# Mutating a minibinder against a DUF4286 family protein

The target is a DUF4286 family protein from Micromonospora, possibly a single domain of it.

Target sequence: MTAHRYAVLIALNEDDAEHWRGHVAADRVALTVEDSPRTVEGLRVTVVFVTPLAQRGERFCEVRAVLRRNLAKMRGASRAFHYLSEEPRP

Starting binder: SKMVKDFKKLLKELIDEIKSDKAKEEMLDLIEEASEIEKFGLPKRFILVLASVAIDVLRKYRKSDPKVADRYEKKFREFFKKYEKEVKNQ

Predicted structure:
């Protein structure tokens, strides 16, 4: 049961998540506007991507706390969470 | 596998060019994670998760090596698009 590990994208809402689809690979999406933290509860997580907008959602701290609790202890929390930035591209 | 071999090759080439010690350390960690995926038969789609991490690291440390970061971000995005189709069919 330790063979599968999850990557989670934390996004503000579905439009935000759709914007990032195709730019990052993730197994699950957690929304911070109205999503329940239970959608990611119990997952063994190794990578978390956090969109710039996700932190504006009311449930961001709850979702983050659940995912931090579920981290696989391979390299520590600071390398598991990736706070994405998006710069204009030509 | 060709996918893992191609991914590790990109990481090794980047490590030889990049000046940031912190970025280099994160890329070395990605090589180890890719090797674990192959060694333990984990889902190959996770290599795309690692490619997403590599792009994020390049953006995070872009100011240290802007030209190198932009060149390899393009290479990792091309790698991502190339193998996204193959993984989807699995």
């Amino acid at each position: 049961m330790t063979a599968h590990r999850y990557a989670v994208l934390i996004a503000l809402n579905e439009d935000d998540a759709e914007h990032w689809r195709g730019h990052v690979a993730a197994d699950r999406v957690a929304l911070t506007v109205e999503d329940s933290p239970r959608t990611v509860e119990g997952l063994r997580v190794t990578v978390v991507f956090v969109t710039p907008l996700a932190q504006r959602g009311e449930r961001f701290c709850e979702v983050r706390a659940v995912l931090r609790r579920n981290l696989a202890k391979m390299r520590g929390a600071s390398r598991a969470f990736h706070y994405l930035s998006e710069e204009p591209r030509p | 596998s060709k996918m893992v071999k191609d991914f590790k090759k990109l990481l090794k080439e980047l490590i030889d060019e990049i000046k940031s010690d912190k970025a280099k350390e994160e890329m070395l960690d990605l090589i180890e994670e890719a090797s674990e995926i192959e060694k333990f038969g984990l889902p190959k789609r996770f290599i795309l998760v690692l490619a997403s991490v590599a792009i994020d690291v390049l953006r995070k440390y872009r100011k240290s090596d802007p030209k190198v970061a932009d060149r390899y971000e393009k290479k990792f995005r091309e790698f991502f698009k190339k193998y996204e189709k193959e993984v989807k069919n699995q």

Every structure and binding outcome here is computed, and none has been measured.

## The binder's loop and neighbouring helices

Binder E36, in helix 2, forms a salt bridge with target R5. In the following loop, L42 touches target A3 and G41 has no steady partner. Does E36D+G41P+L42N weaken or strengthen the grip?

Result: It is predicted to weaken it, leaving no reliable pose. The shorter aspartate may miss target R5, or proline may distort the loop.

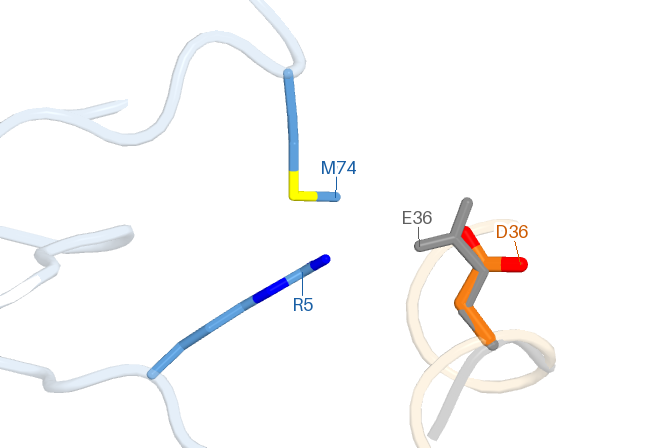
E36D near target R5 and M74, with the old side chain gray, the new one orange and target residues blue. Here and below, any dashes link polar atoms that lie close in one sampled model; only those that persist from model to model count as bonds in the text.

In helix 3, binder S52 contacts target V24 and F49 and hydrogen-bonds to the target's A25 backbone, while D56 bonds to target H82. A34 makes no lasting contact. Does A34L+S52R+D56R bind better or worse than the parent sequence, the best design so far?

Result: Worse, in the prediction, with no clear placement. Arginine may be too large for the serine's site.

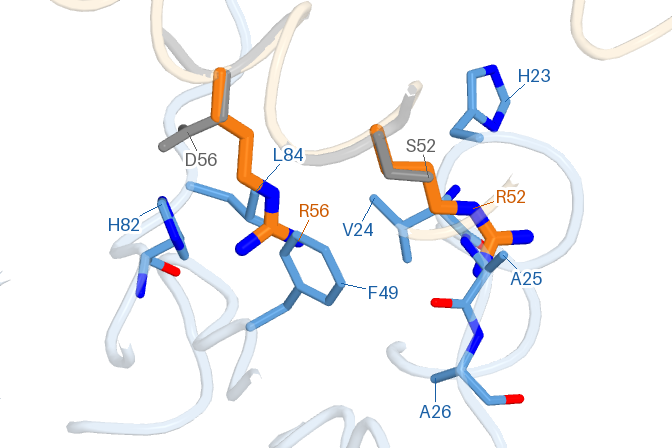
D56R and S52R near target V24, A25, F49 and H82.

Binder R45 pairs with target D27 and hydrogen-bonds to target H4, while L48 and R77 graze target A25 and H23 respectively. Is R45Q+L48V+R77N an improvement or a regression?

Result: A predicted regression, with an uncertain pose. Glutamine may give up the salt bridge without offering anything in exchange.

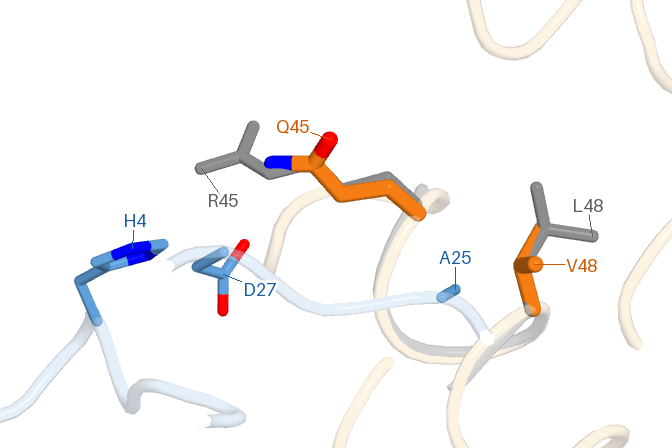
R45Q and L48V near target H4, A25 and D27.

Binder E25 forms a salt bridge with target R79, and E73 and R77, in helix 4, brush target R89 and H23. Is E25H+E73Q+R77E worse at binding?

Result: Yes, it is modelled as worse and docks unreliably. Losing an acid beside target R79 may contribute.

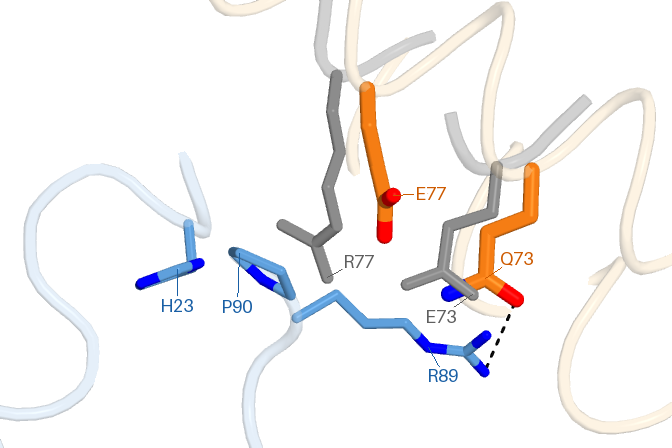
E73Q and R77E near target H23, R89 and P90.

Binder V49 nestles among target A7, A25, V47 and F49, while E33 and L48 lightly touch target R75 and A25. Is binding lower or higher after E33P+L48V+V49L?

Result: Lower, as computed, with no settled pose. Leucine could crowd the target's strands, and proline could kink helix 2.

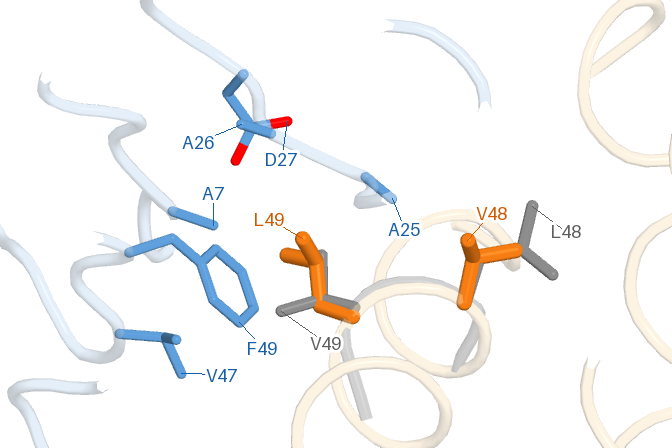
V49L and L48V near target A7, A25, V47 and F49.

Binder L42 touches target A3, whereas I37 and V57 have no steady partners. True or false: I37N+L42N+V57D strengthens binding?

Result: True, predicted binding improves, and this variant becomes the parent sequence. D57 forms a salt bridge with target R79, a plausible source of the gain, though not an isolated one. Neither asparagine holds a contact, but binder F40 now rests on target R5 and T46, and G41 gains a backbone hydrogen bond to target H4.

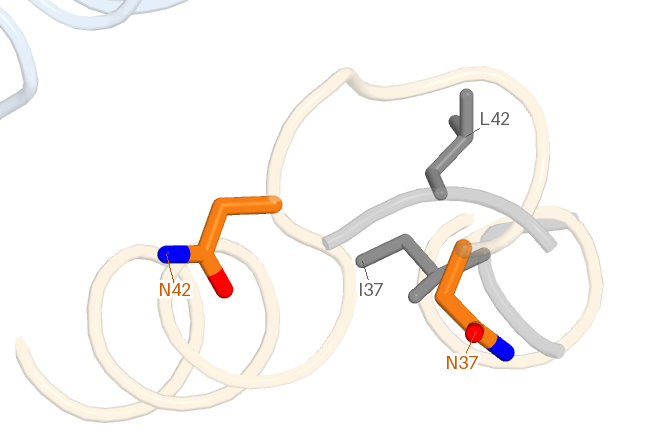
L42N and I37N, with no target residue near enough to draw.

## Helix 3 and its flanks

Binder E26 pairs with target R79, R45 pairs with target D27, and F80 covers target G22, V24 and A25. Does E26N+R45K+F80R weaken or strengthen the grip?

Result: The predicted grip weakens greatly, and no dependable pose remains. A charged arginine probably suits this nonpolar loop surface less well than a phenyl ring does.

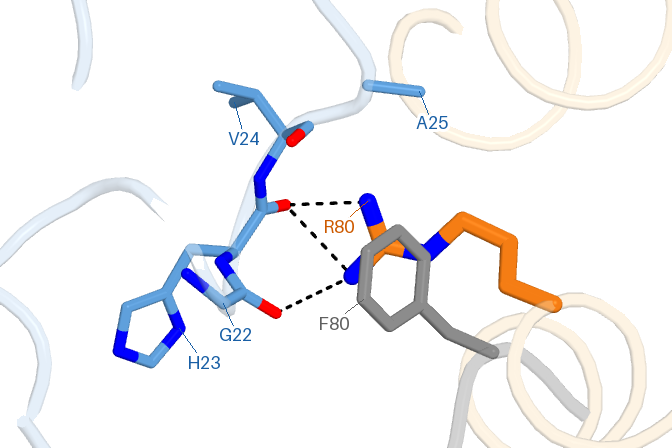
F80R near target G22, H23, V24 and A25.

Binder S52 bonds to the target's A25 backbone, and V53 lies against target V47, F49 and H82. Does S52I+V53Q bind better or worse than the parent sequence?

Result: Far worse, by prediction, without a clear pose. Isoleucine lacks the bonding hydroxyl, and glutamine brings a polar group to a largely nonpolar patch. Either could be costly.

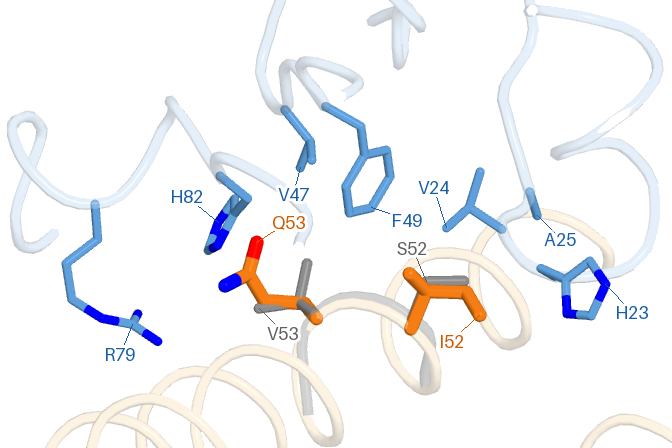
V53Q and S52I near target V24, A25, V47, F49 and H82.

Binder E32 and R45 form salt bridges with target R75 and D27 respectively, and V53 meets target V47, F49 and H82. Is E32N+R45K+V53L an improvement or a regression?

Result: A large computed regression, with placement uncertain. Asparagine removes a charge, and leucine, though hydrophobic, may fit less well than valine.

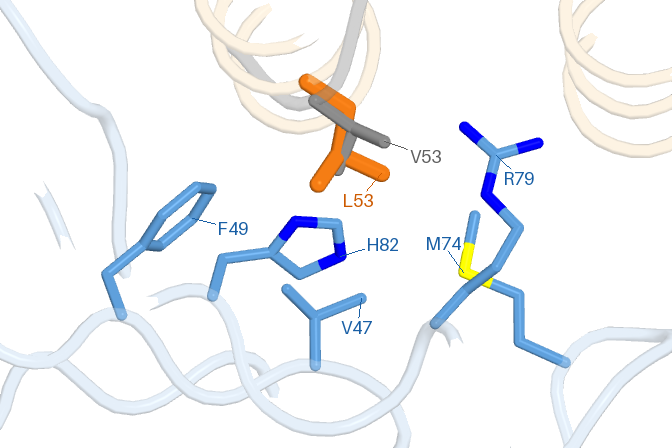
V53L near target V47, F49 and H82.

Binder E26 pairs with target R79, L48 grazes target A25, and R59 hydrogen-bonds to target S85 and the target's E86 backbone. Is E26K+L48D+R59F worse at binding?

Result: Yes, it is predicted to be much worse and lacks a trustworthy pose. Lysine may repel target R79, aspartate faces a nonpolar residue, and phenylalanine cannot supply the arginine's hydrogen bonds.

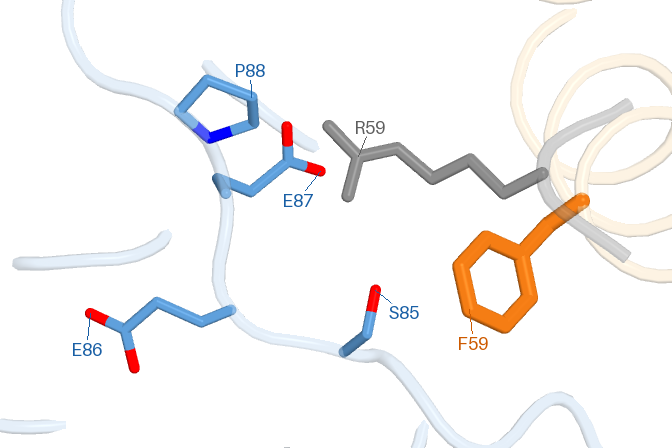
R59F near target S85, E86, E87 and P88.

Binder K60 brushes target H82 and Y83, and R77 now forms a salt bridge with target E87. Is binding lower or higher after K60W+R77I?

Result: Much lower in the model, with no convincing arrangement. Tryptophan may be too bulky beside the target's strand, although the lost salt bridge could also matter.

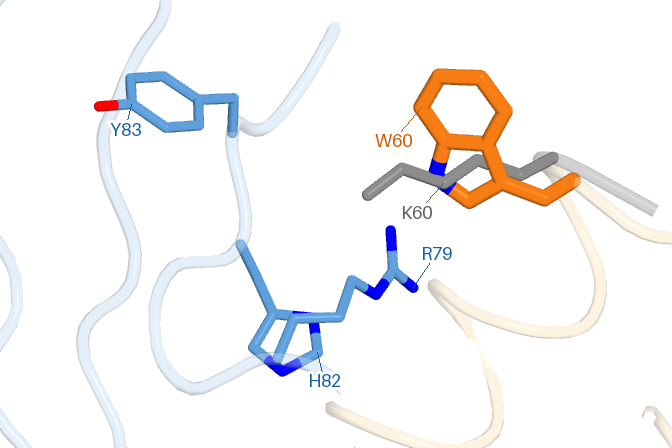
K60W near target R79, H82 and Y83.

Binder F40 rests on target R5 and T46, V53 on target V47, F49 and H82, and F80 on target G22, V24 and A25. True or false: F40Q+V53A+F80Y strengthens binding?

Result: False; predicted binding falls sharply and the pose becomes uncertain. Alanine may leave a gap, and tyrosine's hydroxyl may fit poorly against the target's loop.

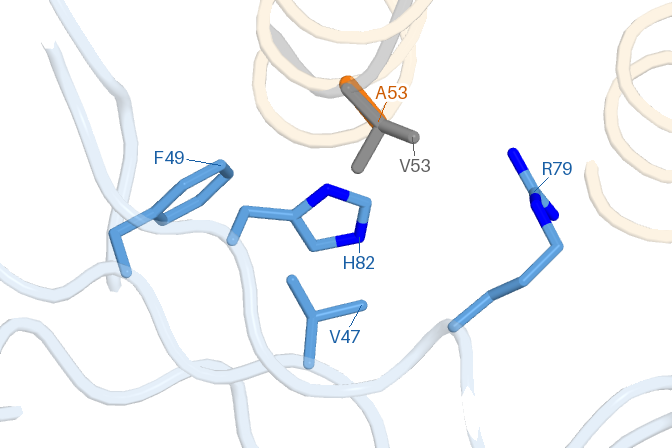
V53A near target V47, F49 and H82.

## Helix 2 and the edges of the site

Binder E26 and R45 pair with target R79 and D27 respectively, while E33 skims target M74 and R75. Does E26N+E33H+R45M weaken or strengthen the grip?

Result: It is predicted to strengthen it, and all three mutations enter the parent sequence. N26 still lies against target R79, H33 meets target M74, and M45 meets target A25. Added packing may outweigh the lost salt bridges, which could explain why methionine appears in a gain when glutamine and lysine at 45 did not.

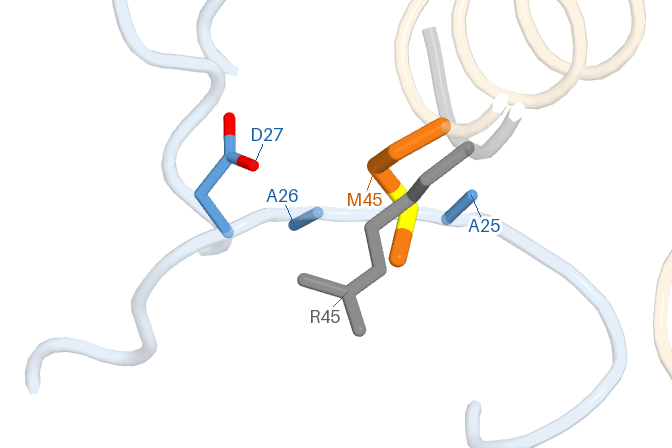
R45M near target A25, A26 and D27.

Binder F40 contacts target R5, T46 and M74, V49 sits among target A7, A25, V47 and F49, and E84 grazes target G22. Does F40W+V49F+E84A bind better or worse?

Result: The prediction is far worse, with no stable placement. As with leucine earlier, extra bulk at binder position 49 may hold helix 3 away from the target.

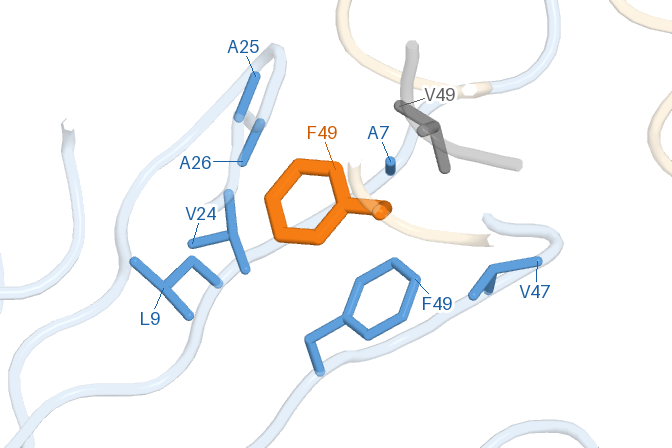
V49F near target A7, A25, V47 and F49.

Binder F40 leans on target R5, T46 and M74, while K88 has no steady partner. Is F40N+K88S an improvement or a regression?

Result: Neither; it is predicted to perform on par, and the parent sequence stays. Neither new residue holds a contact, and the binder's G41 bond to target H4 disappears. Binder M45 gains contact with target D27, while R59 nears the like-charged target R89. The ring at 40 appears dispensable.

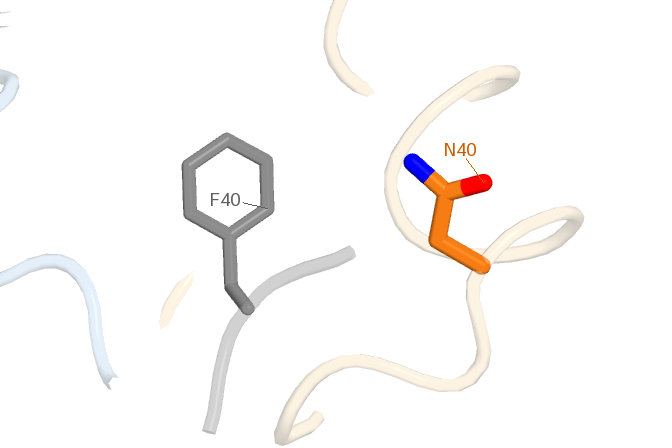
F40N, with no target residue within drawing range.

Binder D56 now rests against target L84, and E38 makes no lasting contact. Is E38D+D56E worse at binding?

Result: No, the computed binding is comparable, and neither mutation is kept. E56 still touches target L84 and D38 remains unengaged. Both swaps preserve charge, which probably limits their effect.

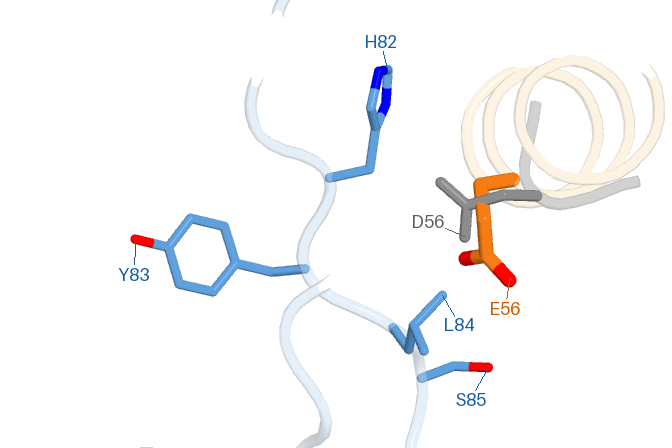
D56E near target H82, Y83, L84 and S85.

Binder G41 makes a backbone hydrogen bond to target H4, and R77 now hydrogen-bonds to target H23. Is binding lower or higher after G41E+R77Y?

Result: Neither; the prediction is essentially the same, so the parent sequence stands. E41 keeps the bond and also packs against target H4. Y77 lies on target R89 and P90, bonding to the latter's backbone, and binder K81 bonds to the target's G22 backbone. These peripheral contacts seem to add little overall.

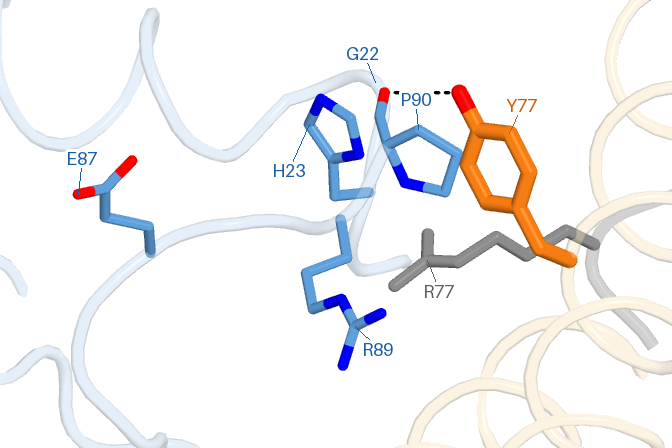
R77Y near target H23, R89 and P90.

Binder R59 now forms a salt bridge with target E87, F40 touches target R5, T46 and M74, and E38 has no steady partner. True or false: E38K+F40L+R59M strengthens binding?

Result: False; modelled binding is far weaker, with no credible pose. Since F40N is tolerated, likelier causes are the lost arginine or the charge reversal at 38.

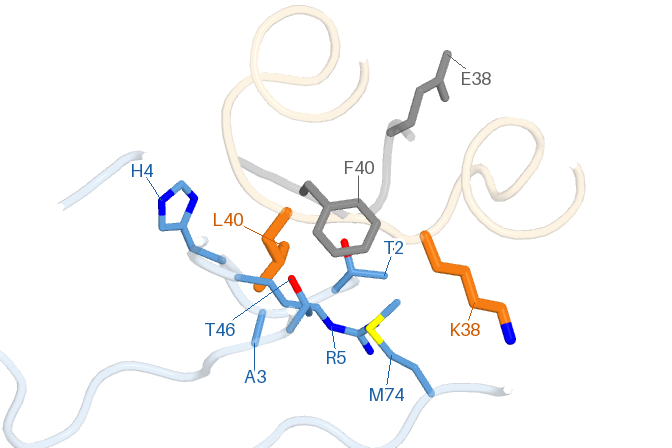
F40L and E38K near target R5, T46 and M74.

## The face against the target's strands

Binder F46 only skims target T46 and M74, while V49 contacts target A7, A25, V47 and F49. Does F46M+V49A weaken or strengthen the grip?

Result: The predicted grip strengthens, and both mutations are kept. M46 lies along target R5, Y6 and A7, while A49 touches only target F49. Binder H33 gains packing and a hydrogen bond with target T46, as F40 leaves that residue and G41 loses its bond to target H4. The smaller alanine may make room for flexible methionine to reach the strand, though neither mutation is tested alone.

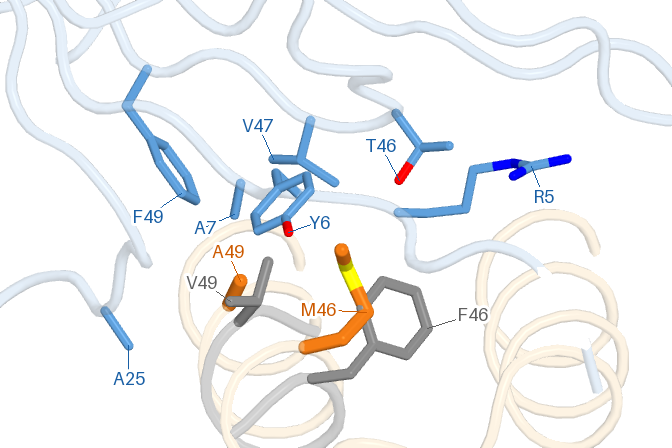
V49A and F46M near target R5, Y6, A7 and F49.

## What the target wants

The best design carries E26N+E33H+I37N+L42N+R45M+F46M+V49A+V57D. It is predicted to bind far better than the starting binder, with a confidently modelled interface.

Final binder: SKMVKDFKKLLKELIDEIKSDKAKENMLDLIEHASENEKFGNPKMMILALASVAIDDLRKYRKSDPKVADRYEKKFREFFKKYEKEVKNQ

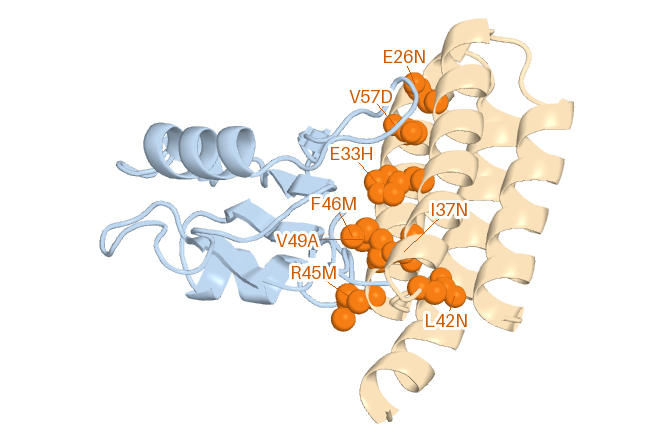
The final complex, with the target pale blue, the binder pale orange and the mutated side chains as orange spheres.

The predictions favor a closely fitted helix 3: methionine at binder position 45 against target A25 to D27, methionine at 46 along target R5 to A7, and alanine at 49 against target F49. Binder S52 supplies a small hydroxyl for the target's A25 backbone, V53 fits against target F49 and H82, and F80 covers the target's loop around V24.

Around this core, they favor binder D57 and N26 beside target R79, H33 against target T46 and M74, and R59 and K60 bonding to the target's backbone at E86 and Y83. Binder positions 40, 41, 56 and 77 tolerate some change.

The predictions argue against enlarging binder residue 49, replacing S52, V53 or F80, or making 59 or 60 hydrophobic. Because every variant combines mutations, these preferences are inferences about individual positions.